# Fitting an antibody Fv to an archaeal zinc-finger domain

A surface of short loops rich in glycine, cysteine and proline offers few large side chains to grip. A binder has to fit its contours and find hydrogen bonds to exposed backbone. That is the problem posed by this target, a transcription factor zinc-finger domain-containing protein from Methanomicrobiales. All structures here are computed, and every verdict on binding is a prediction from the modeled interface, not a measurement.

Target sequence: MNGVNSCPRCSGHAVFKIEPSGRSHKSGYFQCPNCGLKLGEVVATNAVPDSAIQEYAAISWDRKAQRWRPEDE

Starting Fv: VH: EVQLVQSGAEVKKPGSSVKVSCKASGYTLSRNLIHWVRQAPGQSLEWIGYIDPYNGKTDYNQKFKNRATLTVDNPTNTAYMELSSLRSEDTAFYYCVNFGHNSAYWGQGTLVTVSS VL: DIQLTQSPSTLSASVGDRVTITCRASESLSYNNYNYLTWFQQKPGKAPKLLMYAASKLASGVPSRFSGSGSGTEFTLTISSLQPDDFATYYCQQYYDLSRSFGQGTKVEVK

Structure prediction before any mutation:
Amino acid sequence: MNGVNSCPRCSGHAVFKIEPSGRSHKSGYFQCPNCGLKLGEVVATNAVPDSAIQEYAAISWDRKAQRWRPEDE
Amino acid sequence: EVQLVQSGAEVKKPGSSVKVSCKASGYTLSRNLIHWVRQAPGQSLEWIGYIDPYNGKTDYNQKFKNRATLTVDNPTNTAYMELSSLRSEDTAFYYCVNFGHNSAYWGQGTLVTVSS
Amino acid sequence: DIQLTQSPSTLSASVGDRVTITCRASESLSYNNYNYLTWFQQKPGKAPKLLMYAASKLASGVPSRFSGSGSGTEFTLTISSLQPDDFATYYCQQYYDLSRSFGQGTKVEVK
Repeated sequence: MNGVNSCPRCSGHAVFKIEPSGRSHKSGYFQCPNCGLKLGEVVATNAVPDSAIQEYAAISWDRKAQRWRPEDE
Repeated sequence: EVQLVQSGAEVKKPGSSVKVSCKASGYTLSRNLIHWVRQAPGQSLEWIGYIDPYNGKTDYNQKFKNRATLTVDNPTNTAYMELSSLRSEDTAFYYCVNFGHNSAYWGQGTLVTVSS
Repeated sequence: DIQLTQSPSTLSASVGDRVTITCRASESLSYNNYNYLTWFQQKPGKAPKLLMYAASKLASGVPSRFSGSGSGTEFTLTISSLQPDDFATYYCQQYYDLSRSFGQGTKVEVK
């Protein structure tokens, strides 16, 4: 469904967000509302259902979260 | 242990600026956001904004957007809040805060008094 | 911008009373079975102390007489048997987005 792995920066619980990207496109991504980490952005035309964008963004978040490293560590 | 230690109390004239510092110890500042919250004596908590020390991104409560500036100095592990064009209504305790997903670490607060 | 309204603003109570404080949000604070709501306790002259997160989970070191419930736009904090240490002001806070709106506070004072 809609769950993603815990935020790799802060262990918080990310939320799916979708917003316009110009007139004909939209951007979907997961963002942790605790620390602001944003992973897994997907840009698609307005015709693509939000649920499909969410599925792709969730897969992308989980892949990127596995590789995420703090730069100053 | 995680600590946020703020600079001391300030007395300011209307129209001037104040800059409050917030030094973190027990963790690296860039691991999470630093929020700033104020509270006028006897009043409610009011969110000012945050800065992400990792990438420098800021966002502000609309009320403060043109007067507040949040910065960080990563080498000294210190965050700063500057508030300009001070008015008497800005008299308050100012806090820096690290909001974890299941924790919250508040600085001790800095009283800023604005009087003519 | 998510607005939070607490009720009551002030509550007079005696030691041993059951106390309930309500927080109403202008938008849902729930996503994927998680509630992005925090409760803080504040005593005069001190910074707020974290009491509960995720609407219903106790923060470390907080007594079990505190409990939280609710979802969506309606949340409650309950103290099952008020103790002298519990006379304080309580704030709800949302963390559904990166802003941190607070309720106006509920002062619990001696009857």

Numbering runs sequentially along each chain. Binder residues carry VH or VL, and unprefixed residues belong to the target. Each candidate is built from, and compared with, the best design so far.

## VH S30G, N32L and L33T

Classification: predicted to be strongly affinity-reducing. In the starting CDR-H1, VH Ser30 makes a backbone hydrogen bond to Arg9, VH Leu33 rests on Cys35, and VH Asn32 lies at the interface margin. The candidate has no reliable pose. Threonine's shorter reach may matter, but the edits cannot be separated.

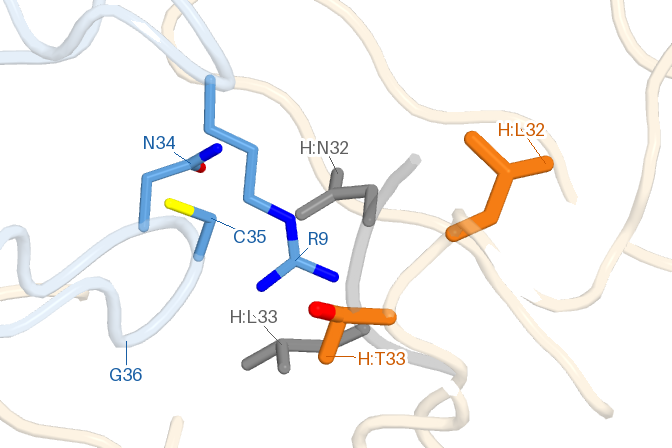
VH L33T and N32L are overlaid on the earlier pose near Arg9, Asn34 and Cys35, with old side chains gray, new ones orange and target residues blue. The close-ups each come from a single predicted structure, whose polar contacts are dashed; only those that persist from model to model count as bonds in the text.

## VH G100L, VL Y36F and VL L98Y

All told, this variant is predicted to bind far more weakly. VL Tyr36 covers His13, Val15 and Pro33 and hydrogen-bonds to the His13 backbone, which phenylalanine's side chain cannot do. Tyrosine adds bulk where VL Leu98 meets Pro33 and Gly36, as does leucine at VH Gly100 beside Asn34. No dependable complex emerges to distinguish these possible costs.

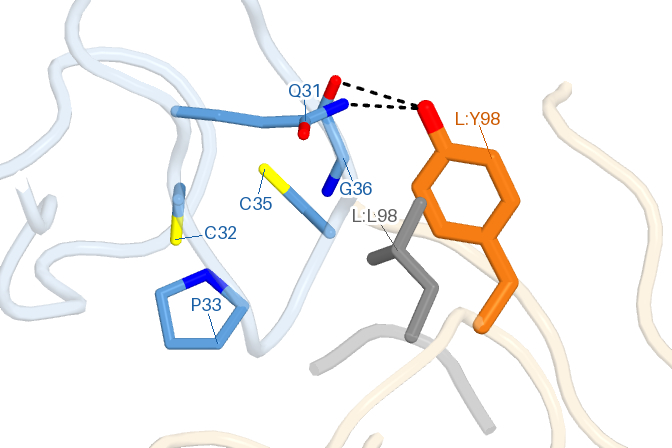
VL L98Y is shown with Gln31, Pro33 and Gly36.

## VH N32V, VL Y36K and VL L98N

For these edits, the model expects binding to fall sharply. The docking is uncertain, leaving the effect of the peripheral VH valine unknown. Lysine and asparagine replace the two VL side chains covering Pro33, and plausibly suit its nonpolar ring less well.

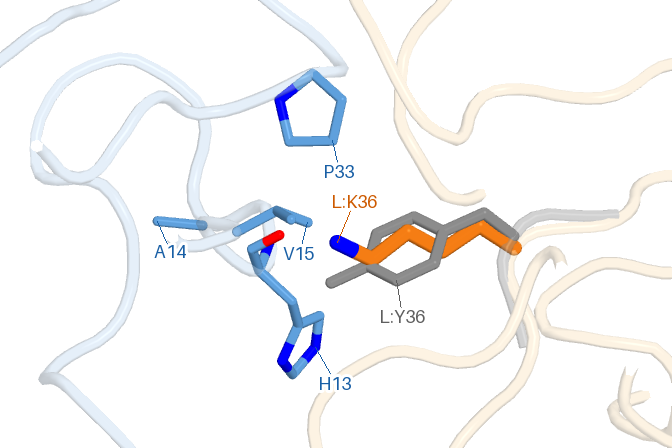
VL Y36K is overlaid on the earlier pose beside His13, Val15 and Pro33.

## VH G100T, VL Y34L and VL R100H

In complex with the target, this combination is a large predicted loss of affinity. VL Arg100 originally donates hydrogen bonds to the backbone of Pro33 and Asn34, which the shorter histidine may not reach. The edits also remove the VL Tyr34 ring from His13 and enlarge VH Gly100. No trustworthy pose results.

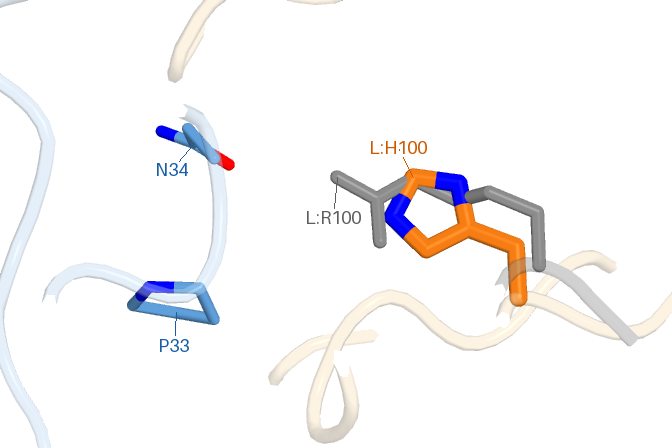
VL R100H is shown with Pro33 and Asn34.

## VH L33Q, VH H101L and VL Y34L

Classification: strongly affinity-reducing, by prediction. Glutamine puts a polar group in the position facing Cys35, and leucine cannot make the side-chain hydrogen bond from VH His101 to the Cys10 backbone. VL Tyr34 again loses its ring. With the pose unresolved, no single cause stands out.

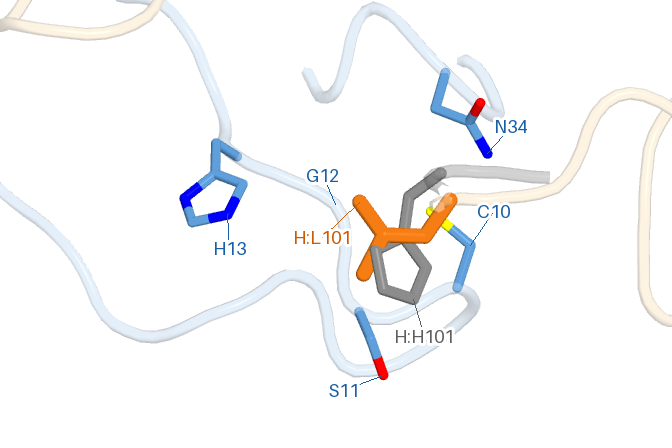
VH H101L is overlaid on the earlier pose near Cys10, Ser11 and Gly12.

## VL Y34S, Y36W and L98I

Overall, this variant is expected to bind much more weakly. All three original side chains lie against His13 or Pro33, and the model cannot place their replacements with confidence. Tryptophan keeps VL position 36 aromatic but changes its size and donor geometry, so aromaticity alone may be insufficient.

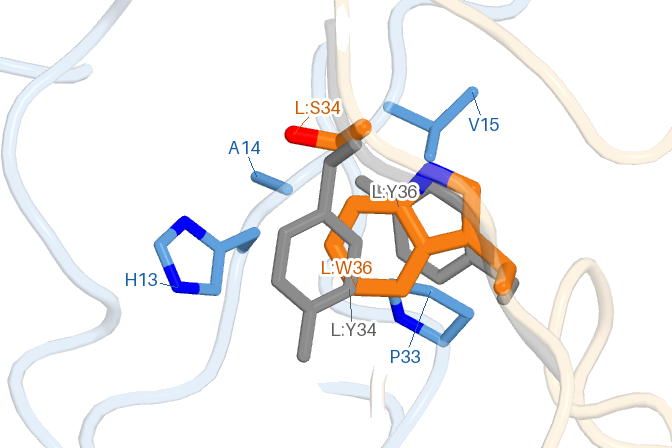
VL Y36W and Y34S are overlaid on the earlier pose around His13, Val15 and Pro33.

## VH N32D, Y54N and G100S

Here the model expects binding to fall. VH Tyr54 lay against Glu71, whereas asparagine only grazes Arg9 and Glu73. VH Asp32 and VH Ser100 remain marginal. VH Ser30 and VH Arg31 lose their backbone hydrogen bonds to Arg9, and the latter leaves Pro70. The small polar replacements seem to offer little in return.

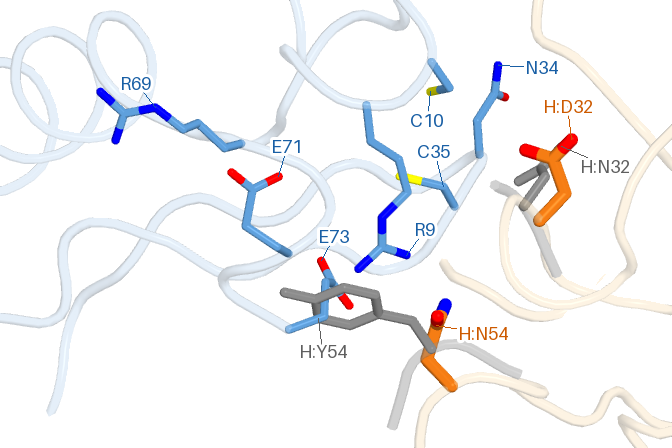
VH Y54N and N32D are shown with Arg9, Cys35, Glu71 and Glu73.

## VH S30T, VH L33A and VL Y96K

For the complex, these edits amount to a large predicted drop in affinity. Alanine removes most of the side chain covering Cys35, threonine adds a branch near Arg9, and lysine replaces a tyrosine that only skims Val15 and Pro33. Lost packing is a plausible cause, but there is no reliable pose to confirm it.

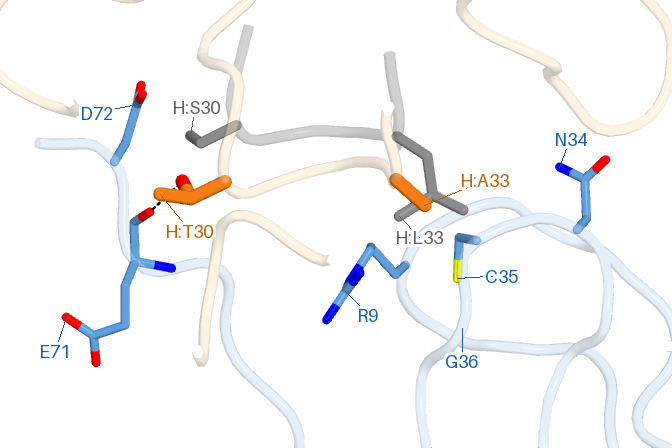
VH L33A and S30T are shown with Arg9 and Cys35.

## VH Y54R, VH H101P and VL Y96K

Classification: predicted to be affinity-enhancing. VH position 54 trades its Glu71 contact for packing on Arg9 and a hydrogen bond to the Cys35 backbone. Arginine's reach may outweigh the cost of bringing like charges together. VH Pro101 gives up histidine's bond to Cys10, and VL Lys96 stays peripheral.

Elsewhere, VL Tyr31 gains contact with Phe30 and VL Asn32 with Gly3, while the CDR-H1 backbone bonds to Arg9 disappear. The benefit may therefore reflect a resettled interface. All three edits carry forward.

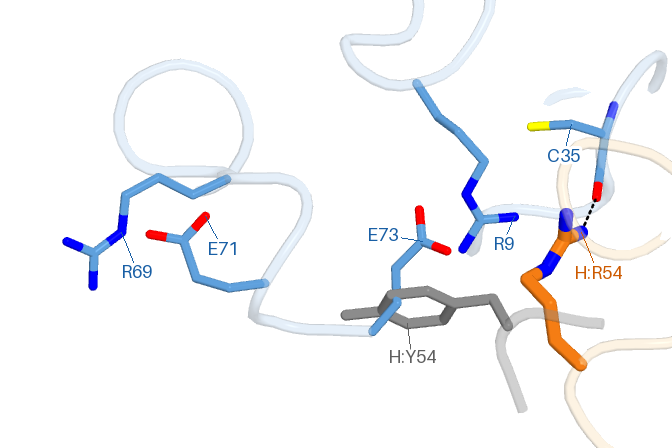
VH Y54R is shown with Arg9, Cys35, Glu71 and Glu73.

## VL Y31T, N32P and Y34D

All told, this variant is predicted to bind more strongly. VL Thr31 abandons tyrosine's contacts with Val15, Phe30 and Gln54. VL Pro32 exchanges a hydrogen bond to Gly3 for packing on Met1 and Asn2. The unedited VL Asn33 now lies against Gly3 and Val4 and bonds to the Val4 backbone, while VL Asp34 keeps the His13 contact and adds a hydrogen bond.

Proline may shape CDR-L1 to fit the target's N-terminus, and a carboxylate is a natural partner for histidine. The three edits share the credit and join the best design so far.

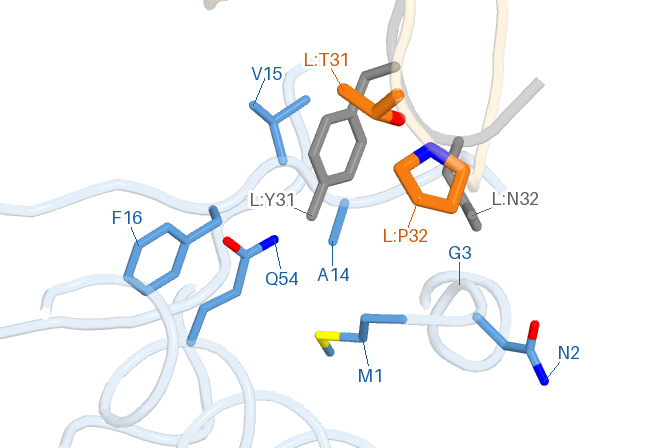
VL N32P and Y31T are shown with Met1, Asn2, Gly3, Val15 and Gln54.

## VH L33V, VL Y95V and VL D97N

For this set, the model expects binding to fall steeply. VH Val33 still meets Cys35, and both VL positions remain marginal near Pro33. VH Arg54 gains a salt bridge to Glu73, but VL Asn33 loses its hold on Gly3 and Val4. That indirect loss may matter, although the local contacts do not explain the size of the drop.

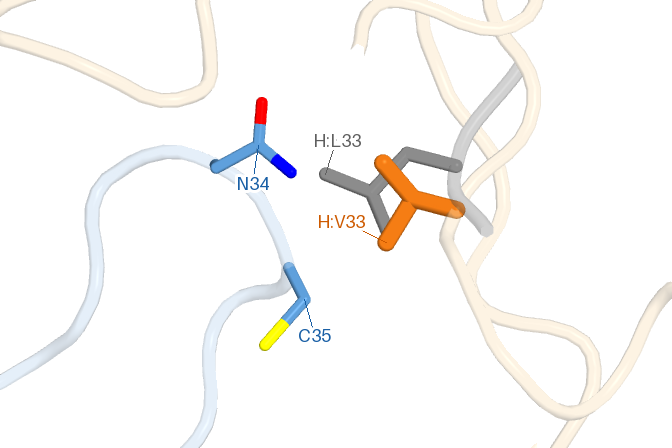
VH L33V is shown with Asn34 and Cys35.

## VH F99Y, VL L98M and VL R100Q

With the target, this combination is predicted to reduce affinity greatly. VH Phe99 only brushes Asn34 beforehand. Methionine is more flexible than VL Leu98, and glutamine lacks the reach and charge of VL Arg100, so the grip on Pro33 may suffer. The pose is too uncertain to tell.

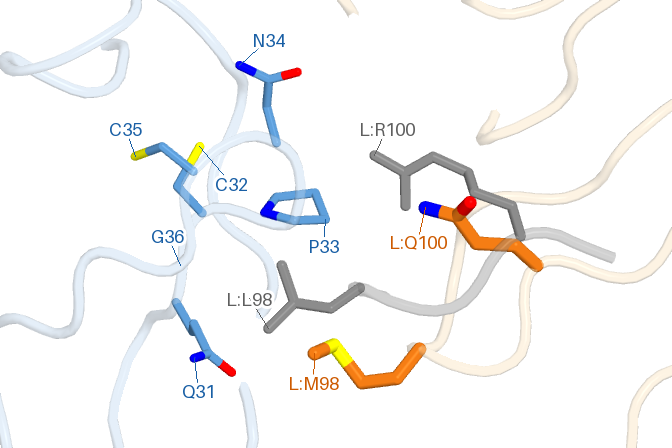
VL L98M and R100Q are overlaid on the earlier pose near Pro33, Asn34 and Gly36.

## VH P101H, VL N33G and VL L98I

Classification: affinity-reducing in the model. Restoring VH His101 recovers the Cys10 backbone bond and broadens packing, while VL Ile98 keeps Pro33 and trades Gly36 for Gln31. VL Gly33, however, makes no stable contact. Losing asparagine's attachment to Gly3 and Val4 plausibly outweighs the gains in CDR-H3.

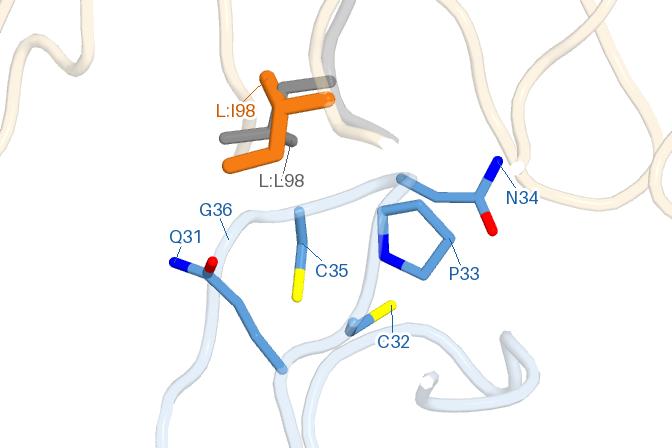
VL L98I is shown with Gln31, Pro33 and Gly36.

## VH R54Y, VL N33G and VL D34Y

On balance, this variant is expected to bind far more weakly. VH Tyr54 leaves Arg9 and Cys35 for Glu73. VL Tyr34 touches His13 without aspartate's hydrogen bond, and VL Gly33 again releases Gly3 and Val4. New CDR-H3 backbone bonds to Asn34 apparently cannot compensate.

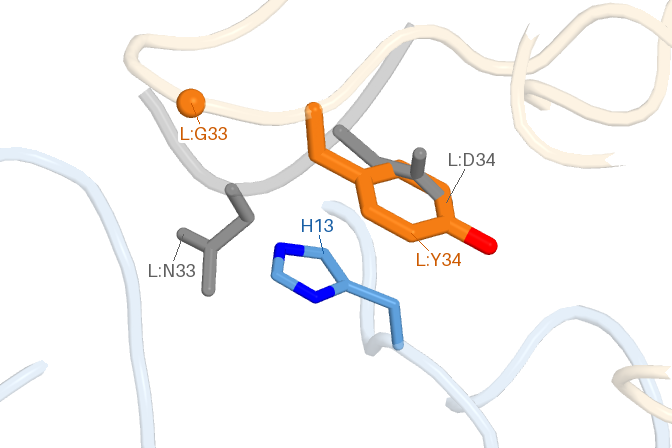
VL N33G and D34Y are shown near His13, with the old binder overlaid on the new pose.

## VH F99L, VL Y95V and VL D97E

For these substitutions, the model expects binding to fall. All three positions barely reach Asn34 or Pro33, before or after. The VH Arg54 salt bridge to Glu73 reappears, but VH Pro101 slips from Ser11 to Gly12 and VL Asn33 stops packing on Val4. These marginal residues may help position the contacting loops.

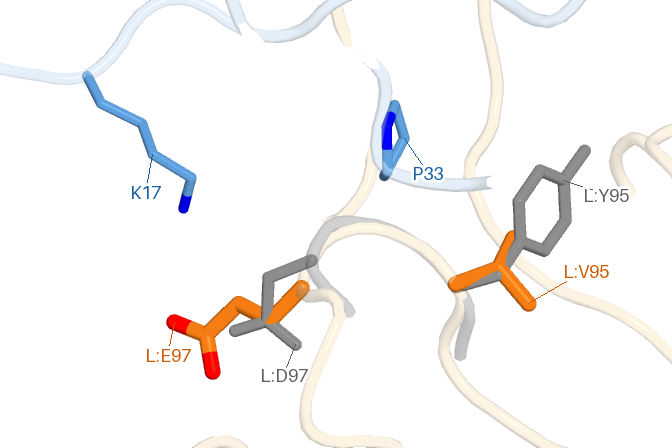
VL D97E and Y95V are shown with Lys17 and Pro33.

## VH G100L, VH P101I and VL Y95H

In the complex, this set is a predicted affinity-reducing change. VH Ile101 covers Gly12 as well as Ser11, while VH Leu100 and VL His95 add no firm contact. VL Asn33 loses its Val4 packing, and VL Tyr36 its bond to the Ala14 backbone. The extra CDR-H3 bulk may disturb the fit of CDR-L1.

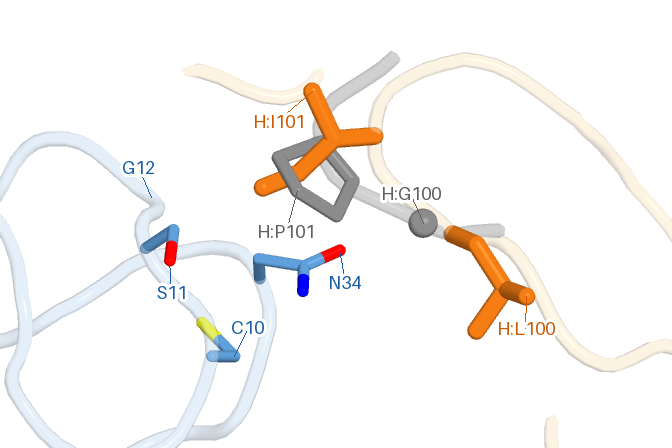
VH P101I and G100L are shown with Ser11, Gly12 and Asn34.

## The resulting design

The best design overall carries VH Y54R and H101P with VL Y31T, N32P, Y34D and Y96K. Its predicted binding is far better than the starting design's, with moderate confidence in the interface.

Final Fv: VH: EVQLVQSGAEVKKPGSSVKVSCKASGYTLSRNLIHWVRQAPGQSLEWIGYIDPRNGKTDYNQKFKNRATLTVDNPTNTAYMELSSLRSEDTAFYYCVNFGPNSAYWGQGTLVTVSS VL: DIQLTQSPSTLSASVGDRVTITCRASESLSTPNDNYLTWFQQKPGKAPKLLMYAASKLASGVPSRFSGSGSGTEFTLTISSLQPDDFATYYCQQYKDLSRSFGQGTKVEVK

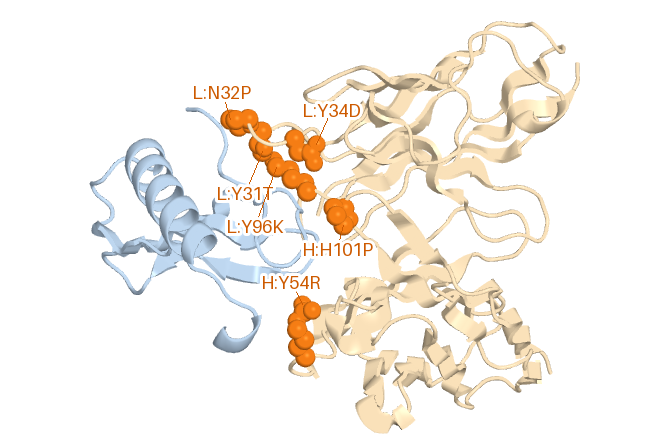
The whole complex shows the target in pale blue and the binder in pale orange, with side chains that differ from the start as orange spheres.

## What this target asks of a binder

The predictions favor nonpolar cover for Pro33 and Cys35, combined with hydrogen bonds to nearby backbone. VL Tyr36 supplies a ring and a hydroxyl, VL Leu98 and VH Leu33 supply aliphatic packing, and VL Arg100 and VH Arg54 are long donors that reach backbone carbonyls.

In CDR-L1, they favor VL Pro32 against the target's N-terminus, the VL Asn33 amide at Val4, and the VL Asp34 carboxylate at His13. Compact VH Pro101 at Ser11 and VL Lys96 against Val15 complete the modeled interface.

They argue against replacing VH Leu33, VL Tyr36, VL Leu98 or VL Arg100, enlarging VH Gly100, or loosening the VL Asn33 contact in exchange for new contacts elsewhere. Every candidate combines several edits, so these preferences are inferences that single edits would need to test.